Student: The target is a type II toxin-antitoxin system RelE/ParE family toxin from an unclassified Rhizobium: MKDGWTFSYSETALRGLASIYRYIAEQNPDAASRFIVDIDHKISALAHNKVRGAPRDWLHQGLRVFPYKERCIYFIAQHHQIRVIRVLHGRQNVTPDMFAPNAED

The starting antibody Fv, numbered sequentially along each chain, is: VH: EVQLVESGGGLVQPGGSLKLSCAASGFTFSDVAIHWVRQASGKGLEWVGRITTKANNYATAYAASMRGRLTISRDDSKNTAFLQMNSLKSDDTAMYYCVIGAVEEPFQWGQGTLVTVSS VL: DIVMTQSPLSLSVTPGEPASISCRSSQSLLHRFLPMLLEWYLQKPGQSPQPLIYLGSIRASGVPDRFSGSGSGTDFTLKIIRVEAEDAGTYYCMQFIHIPLTFGQGTRLEIK

Computed backbone of the complex, before any changes:
């Protein structure tokens, strides 16, 4: 346990997750709750196992992605930490401006 | 820029009907749920109902206080949502707002349209 | 339905002084690690509500940094470090964890 990495969410990732929660919960609050628990457990496991994912440097330097179910977890791994930047739908078109630096982080 | 413009308000007698419209621009209308919220003069805010997107089968939900008297609909080809109100009562007198929430954005409100139910 | 209760319902503040508005929910608005699923609005006379703070603590675009939001679980606070004349109006909190969306009763802020 002491050898695993930690993880954190950017404000952008938290807003996105809250928005996905709101979208699902309009129909099924229990499903929305399960989604949030499930994604958090998965990200915790990525950090514990030091998973680096696939590179996406053309979107943002150092960016990595891990596909999970119908979504893609976008993150940066550095200094024994995973920093989650966005969680997007797997079929969503992604562009570099979605990962551009801004005042939120 | 996101814009929501409500229209169709006016004076109507008790028992009457009225159809409100919400014209939208500046975003992909078909991707967001549309809420209606009302505010009686000098009073607080009350959620009235919501219609979801095509992806969620245009499912609707309504406040218990309006049960059986409302129909919310939308026409995605015209970027417009509608609130049909029937059997209006004097306590339905209020400013009616359309409201949207988008991914990673706060809820955005229109300017409202006034409905007055009076003899 | 989630009941939202604001206090105080009215507040009169000298320009340059701080103001604090509380909002309490009848059930937790926290869900694990998510931001608080709560928004704050300012409604100036004759206008529609305008978003001020969303997700409990994040300022909406164009909102000055003298506004801040905080809270935990069922207790939420909006703070204004130094009140200005343009801050006058009625402040509402709103939860969006469940429909029906529900609002606090409002807090009217007057500038002396």
């Amino acid at each position: 346990m002491k050898d695993g990495w930690t993880f954190s969410y950017s404000e952008t990732a938290l807003r996105g997750l809250a928005s996905i929660y709101r979208y699902i919960a309009e129909q099924n609050p229990d499903a929305a709750s399960r989604f949030i628990v499930d994604i958090d457990h998965k990200i915790s496991a990525l950090a514990h196992n030091k998973v680096r994912g696939a590179p996406r440097d053309w979107l943002h330097q150092g960016l990595r992605v891990f596909p999970y179910k119908e979504r893609c977890i976008y993150f940066i791994a550095q200094h024994h930490q995973i920093r989650v930047i966005r969680v997007l739908h797997g079929r969503q078109n992604v562009t570099p401006d979605m990962f551009a630096p801004n005042a939120e982080d | 820029e996101v814009q929501l413009v409500e229209s169709g308000g006016g004076l109507v007698q008790p028992g009457g009907s009225l159809k409100l419209s919400c014209a939208a621009s500046g975003f992909t209308f078909s991707d967001v749920a549309i809420h209606w919220v009302r505010q009686a003069s000098g009073k607080g805010l009350e959620w009235v109902g919501r219609i979801t997107t095509k992806a969620n089968n245009y499912a609707t939900a309504y406040a218990a206080s309006m049960r059986g008297r409302l129909t919310i609909s939308r026409d995605d080809s015209k970027n417009t949502a509608f609130l049909q109100m029937n059997s209006l009562k004097s306590d339905d007198t209020a400013m009616y707002y359309c409201v949207i929430g988008a991914v990673e954005e706060p809820f955005q409100w229109g300017q409202g349209t006034l409905v007055t139910v009076s003899s | 339905d989630i009941v939202m209760t604001q206090s105080p319902l009215s507040l009169s503040v000298t320009p340059g002084e701080p103001a604090s508005i509380s909002c309490r929910s009848s059930q937790s608005l926290l869900h694990r690690f998510l931001p608080m699923l709560l928004e704050w609005y300012l409604q100036k006379p004759g206008q529609s509500p305008q978003p001020l703070i969303y997700l409990g603590s994040i300022r909406a675009s164009g909102v000055p940094d003298r506004f801040s939001g905080s809270g935990s679980g069922t207790d939420f606070t909006l703070k204004i470090i130094r009140v200005e004349a343009e801050d006058a109006g009625t402040y509402y909190c709103m939860q969006f964890i469940h429909i029906p969306l529900t609002f606090g009763q409002g807090t009217r802020l007057e500038i002396k």

Tutor: Every complex here is modelled, so structures and binding outcomes alike are predictions rather than measurements.

Student: Light-chain I58 rests against target R15, while light-chain A60 has no stable contact. Do I58L and A60E together favour or disfavour binding?

Tutor: They disfavour predicted binding, so the starting design remains the parent sequence, the one we build on. No reliable pose emerges to explain why.

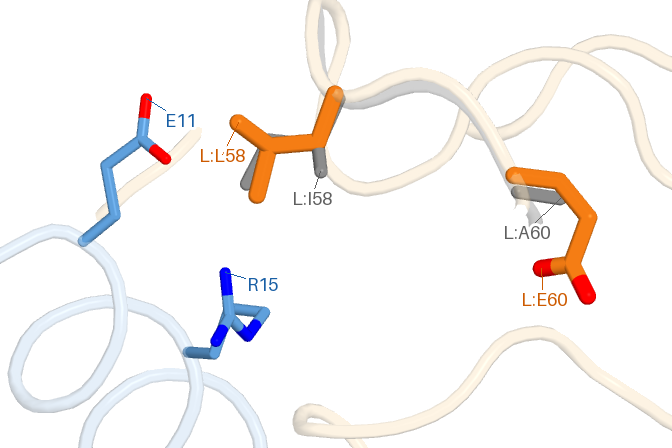
Light-chain I58L and A60E overlaid on the parent pose near target E11 and R15, with old side chains gray, new ones orange and target residues blue. The close-ups each come from a single predicted structure, whose polar contacts are dashed; some don't hold up in repeat predictions, and the text doesn't count them.

Student: Heavy-chain A33 grazes target E26, and heavy-chain F107 lies against target R22. After A33Y and F107W, does binding go down?

Tutor: Yes, predicted binding goes down, and the variant is dropped. Its pose is uncertain, but either larger ring might crowd the interface.

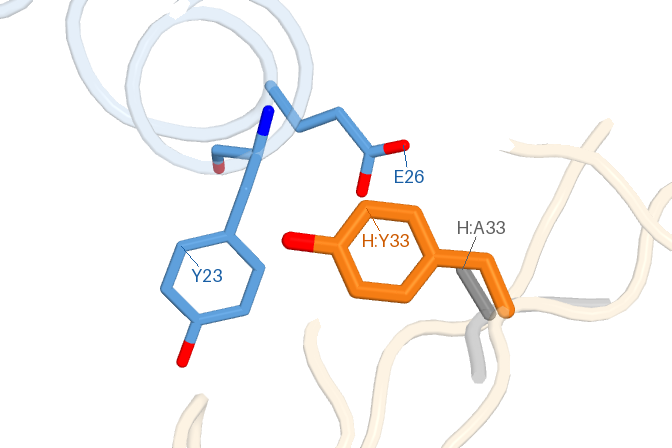
Heavy-chain A33Y overlaid on the parent pose beside target Y23 and E26.

Student: Next are heavy-chain A55P and light-chain L34I and P35L. A55 has no lasting contact, L34 touches target L17, A18, Y21 and I36, and P35 meets target L14. Gain, loss or no change?

Tutor: A predicted gain, and all three enter the parent sequence. The pose shifts: light-chain L35 covers target L14, L17, A18 and I36, while light-chain I34 moves to target Y9 and D40. Light-chain F33 leaves target Y9, L14 and L17. Heavy-chain P55 brushes target Y23, and heavy-chain N56 gains a hydrogen bond to target E26. Leucine 35 may fill the hydrophobic patch well, though no change can be credited alone.

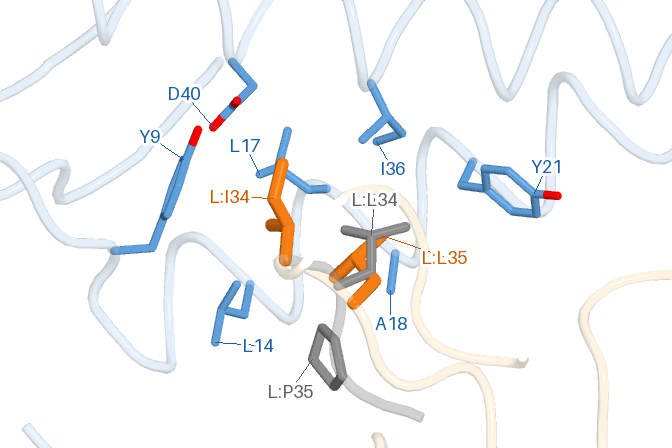
Light-chain L34I and P35L among target Y9, L14, L17, A18, I36 and D40.

Student: Heavy-chain A33 still only skims target E26. Does A33F alone favour or disfavour binding?

Tutor: It strongly disfavours modelled binding and is discarded. There is no dependable pose, but alongside the tyrosine variant, this suggests too little room for a ring.

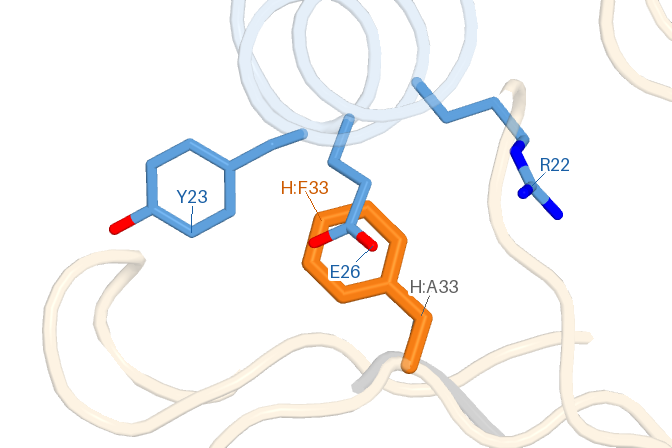
Heavy-chain A33F overlaid on the parent pose near target R22, Y23 and E26.

Student: Heavy-chain T53 grazes target E26. Heavy-chain E104 touches target R15 and G16 and forms a salt bridge with R86. Light-chain R32 touches target V37, pairs with D40 and hydrogen-bonds to H41. After T53K, E104Y and R32N, does binding go down?

Tutor: Yes, predicted binding falls sharply, so the parent sequence stays. The pose is unresolved. Removing the charges behind two salt bridges is a plausible cause, although the lysine may contribute.

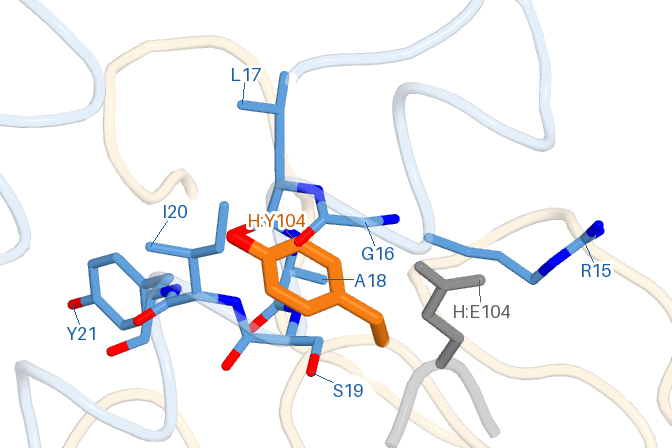
Heavy-chain E104Y overlaid on the parent pose along target R15 through Y21.

Student: In the heavy chain, T52 meets target E26, N56 hydrogen-bonds to target E26 and touches Q27, and F107 leans on target R22. Gain, loss or no change from T52V, N56L and F107L?

Tutor: A large predicted loss, and none is kept. Without a trustworthy pose, I can only infer that target E26 misses its polar neighbours, or that target R22 misses the aromatic ring.

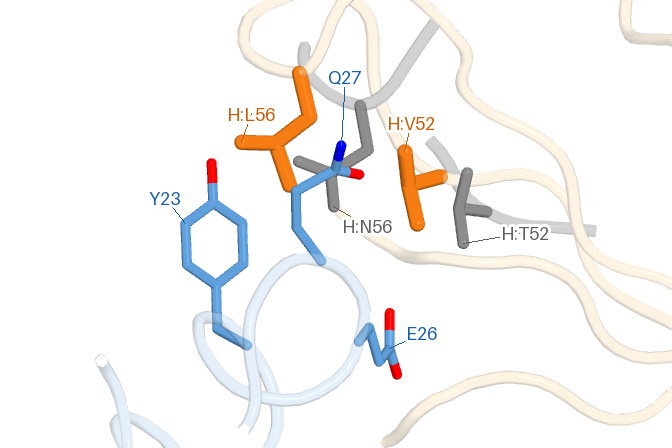
Heavy-chain N56L and T52V beside target Y23, E26 and Q27.

Student: What about heavy-chain T52M and F107G, at those same contacts with target E26 and R22? Do they favour or disfavour binding?

Tutor: They strongly disfavour computed binding and are set aside. The placement is uncertain. Methionine adds length and loses a hydroxyl, while glycine removes a ring that can stack against arginine, so either could hurt.

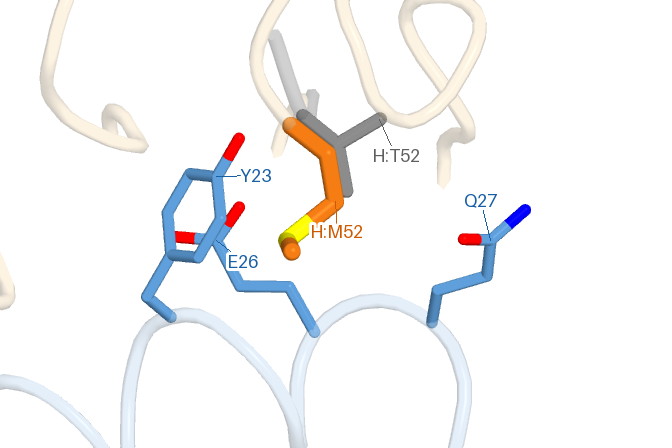
Heavy-chain T52M overlaid on the parent pose near target Y23, E26 and Q27.

Student: Light-chain L35 covers target L14, L17, A18 and I36, and light-chain I97 makes a backbone hydrogen bond to target Y21. After L35F and I97N, does binding go down?

Tutor: Yes, steeply in the prediction, so the parent sequence stands. No convincing pose appears. Phenylalanine may fit the patch poorly, or asparagine may be too polar beside the target's tyrosine ring.

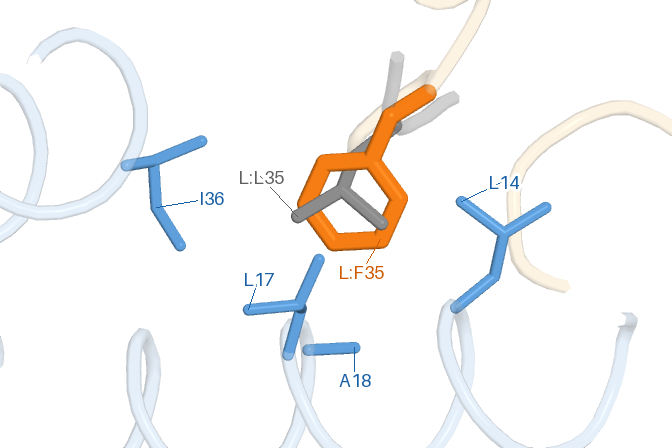
Light-chain L35F with target L14, L17, A18 and I36.

Student: Heavy-chain T53 just reaches target E26, and light-chain I34 sits against target Y9 and D40. Gain, loss or no change from T53Y and I34L?

Tutor: A large computed loss, and both are dropped. There is no reliable pose to inspect. The tyrosine may be too bulky, or the original leucine at 34 may no longer suit a loop carrying L35.

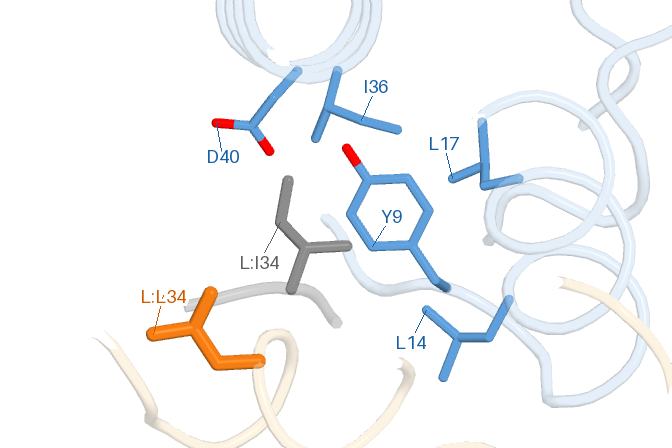
Light-chain I34L overlaid on the parent pose near target Y9, L14, L17, I36 and D40.

Student: Light-chain I97 has that backbone bond to target Y21. Does I97L favour or disfavour binding?

Tutor: It does neither appreciably in the prediction, so the parent sequence keeps isoleucine. The bond persists, and heavy-chain E104 adds a backbone hydrogen bond to target R15. Swapping similar hydrophobic side chains probably disturbs little.

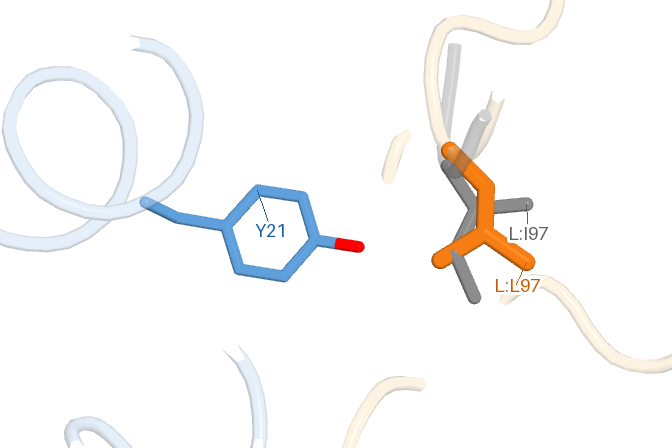
Light-chain I97L beside target Y21.

Student: Heavy-chain N56 hydrogen-bonds to target E26 and touches Q27. After N56H, does binding go down?

Tutor: No, predicted binding goes up instead, and H56 joins the parent sequence. It keeps the hydrogen bond while lying against target Y23, E26 and Q27. The ring probably adds contact surface without sacrificing a polar partner for the carboxylate.

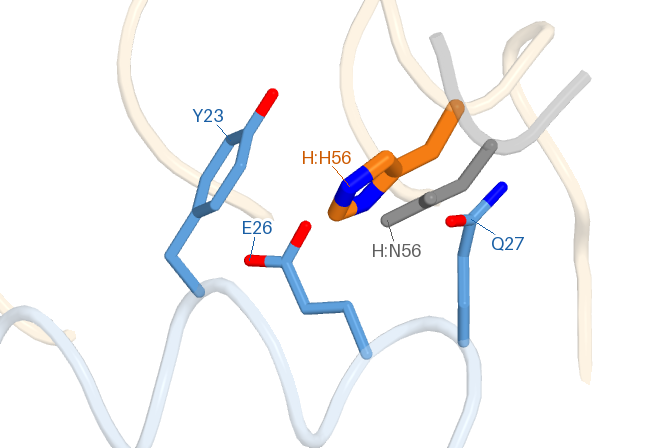
Heavy-chain N56H with target Y23, E26 and Q27.

Student: Heavy-chain P55 brushes target Y23, and light-chain I97 now rests on target Y21 besides bonding to it. Gain, loss or no change from P55W and I97F?

Tutor: A large predicted loss, so neither stays. Tryptophan still hardly reaches target Y23, and phenylalanine keeps the backbone bond but loses the packing against target Y21. That lost fit may matter, though the two changes cannot be separated.

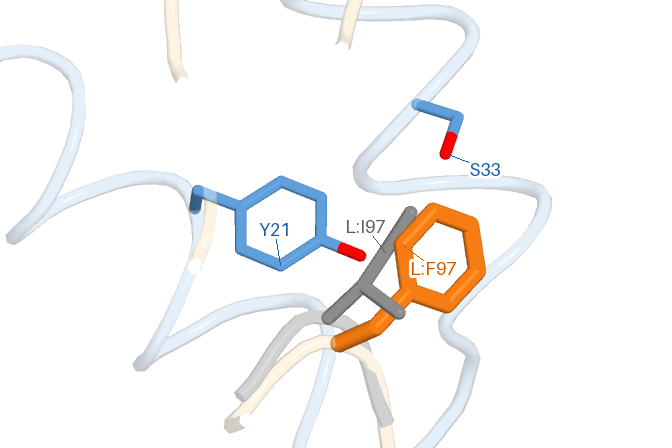
Light-chain I97F near target Y21 and S33.

Student: Heavy-chain A33 now sits against target E26, and light-chain I97 has both contacts with target Y21. Do A33S and I97L favour or disfavour binding?

Tutor: They favour predicted binding, and both enter the parent sequence. Serine hydrogen-bonds to target E26, and leucine keeps both contacts, although light-chain H98 leaves target P29. The small hydroxyl is the likelier contributor, since I97L alone is about neutral, albeit in an earlier parent sequence.

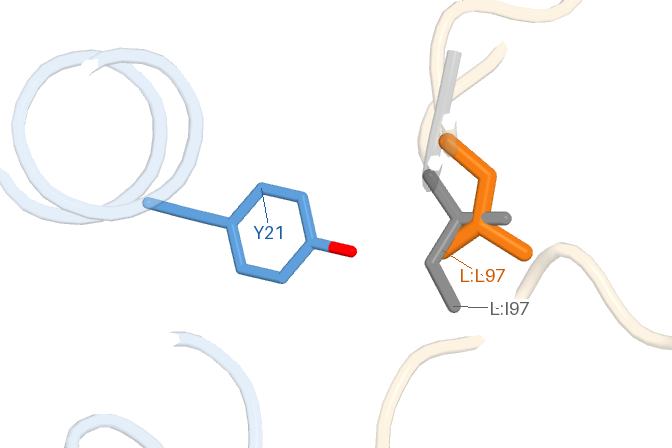
Light-chain I97L next to target Y21.

Student: Heavy-chain G101 skims target R22, and light-chain L55 touches target L14, R15 and A18. After G101A and L55F, does binding go down?

Tutor: Yes, modelled binding goes far down, and the variant is dropped. Alanine meets target R22, and phenylalanine trades target L14 for S19 and R22. New polar contacts appear, including a salt bridge from heavy-chain E104 to target R15. However, target E26 loses its contact with heavy-chain T52 and its hydrogen bond with H56, and light-chain L35 leaves target L14. The added bulk may displace more valuable contacts than it creates.

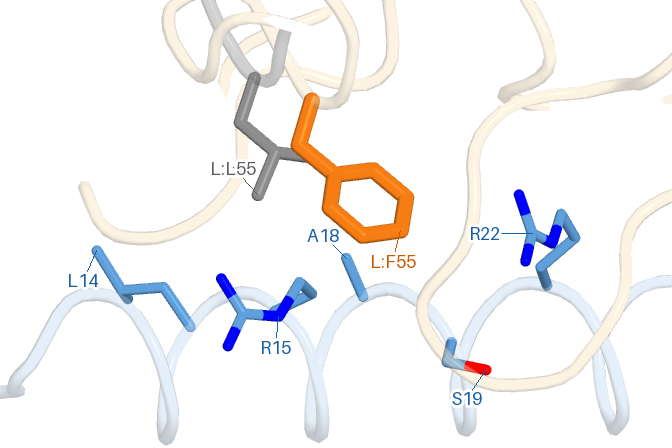
Light-chain L55F with target L14, R15, A18, S19 and R22.

Student: Light-chain H31 touches target Y21 and S33, hydrogen-bonding to the latter, while light-chain F33 now has no consistent contact. Gain, loss or no change from H31L and F33N?

Tutor: A predicted gain, and both are kept. Leucine gives up the hydrogen bond but reaches target I36 as well as Y21 and S33, while asparagine finds no steady partner. Heavy-chain E105 gains a backbone hydrogen bond to target R22, and light-chain H98 regains target P29, though light-chain L55 leaves target R15. Better hydrophobic fit, replacing an idle ring with a polar group, or both could explain it.

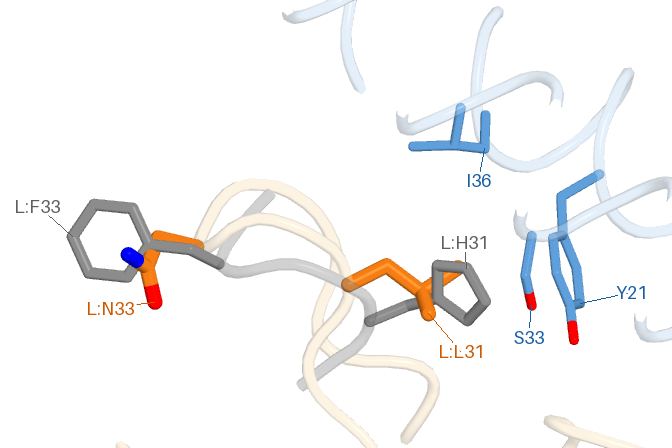
Light-chain H31L and F33N near target Y21, S33 and I36.

Student: Which design is best overall?

Tutor: That variant, with a confidently modelled interface and far better predicted binding than the start. It carries heavy-chain A33S, A55P and N56H, and light-chain H31L, F33N, L34I, P35L and I97L: VH: EVQLVESGGGLVQPGGSLKLSCAASGFTFSDVSIHWVRQASGKGLEWVGRITTKPHNYATAYAASMRGRLTISRDDSKNTAFLQMNSLKSDDTAMYYCVIGAVEEPFQWGQGTLVTVSS VL: DIVMTQSPLSLSVTPGEPASISCRSSQSLLLRNILMLLEWYLQKPGQSPQPLIYLGSIRASGVPDRFSGSGSGTDFTLKIIRVEAEDAGTYYCMQFLHIPLTFGQGTRLEIK

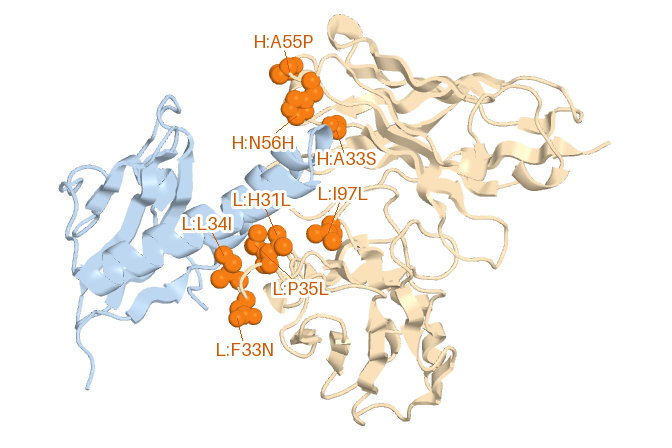
The whole final complex, with the target pale blue, the binder pale orange and side chains that differ from the start as orange spheres.

Student: What does this target want from a binder?

Tutor: The predictions favour polar partners around target E26: small ones at heavy-chain S33 and T52, and a hydrogen-bonding ring at H56. They favour aliphatic side chains at light-chain L31, I34, L35, L55 and L97, covering the hydrophobic face around target Y9, L14, L17, A18, Y21 and I36. They also support keeping heavy-chain E104 paired with target R86, light-chain R32 with target D40, and heavy-chain F107 against target R22.

Most of this is inferred from combined changes, with heavy-chain N56H and A33F the clearest single lessons. The predictions argue against removing those charges, making target E26's neighbours nonpolar, or introducing aromatic bulk at heavy-chain 33, 53 and 55 or light-chain 35, 55 and 97.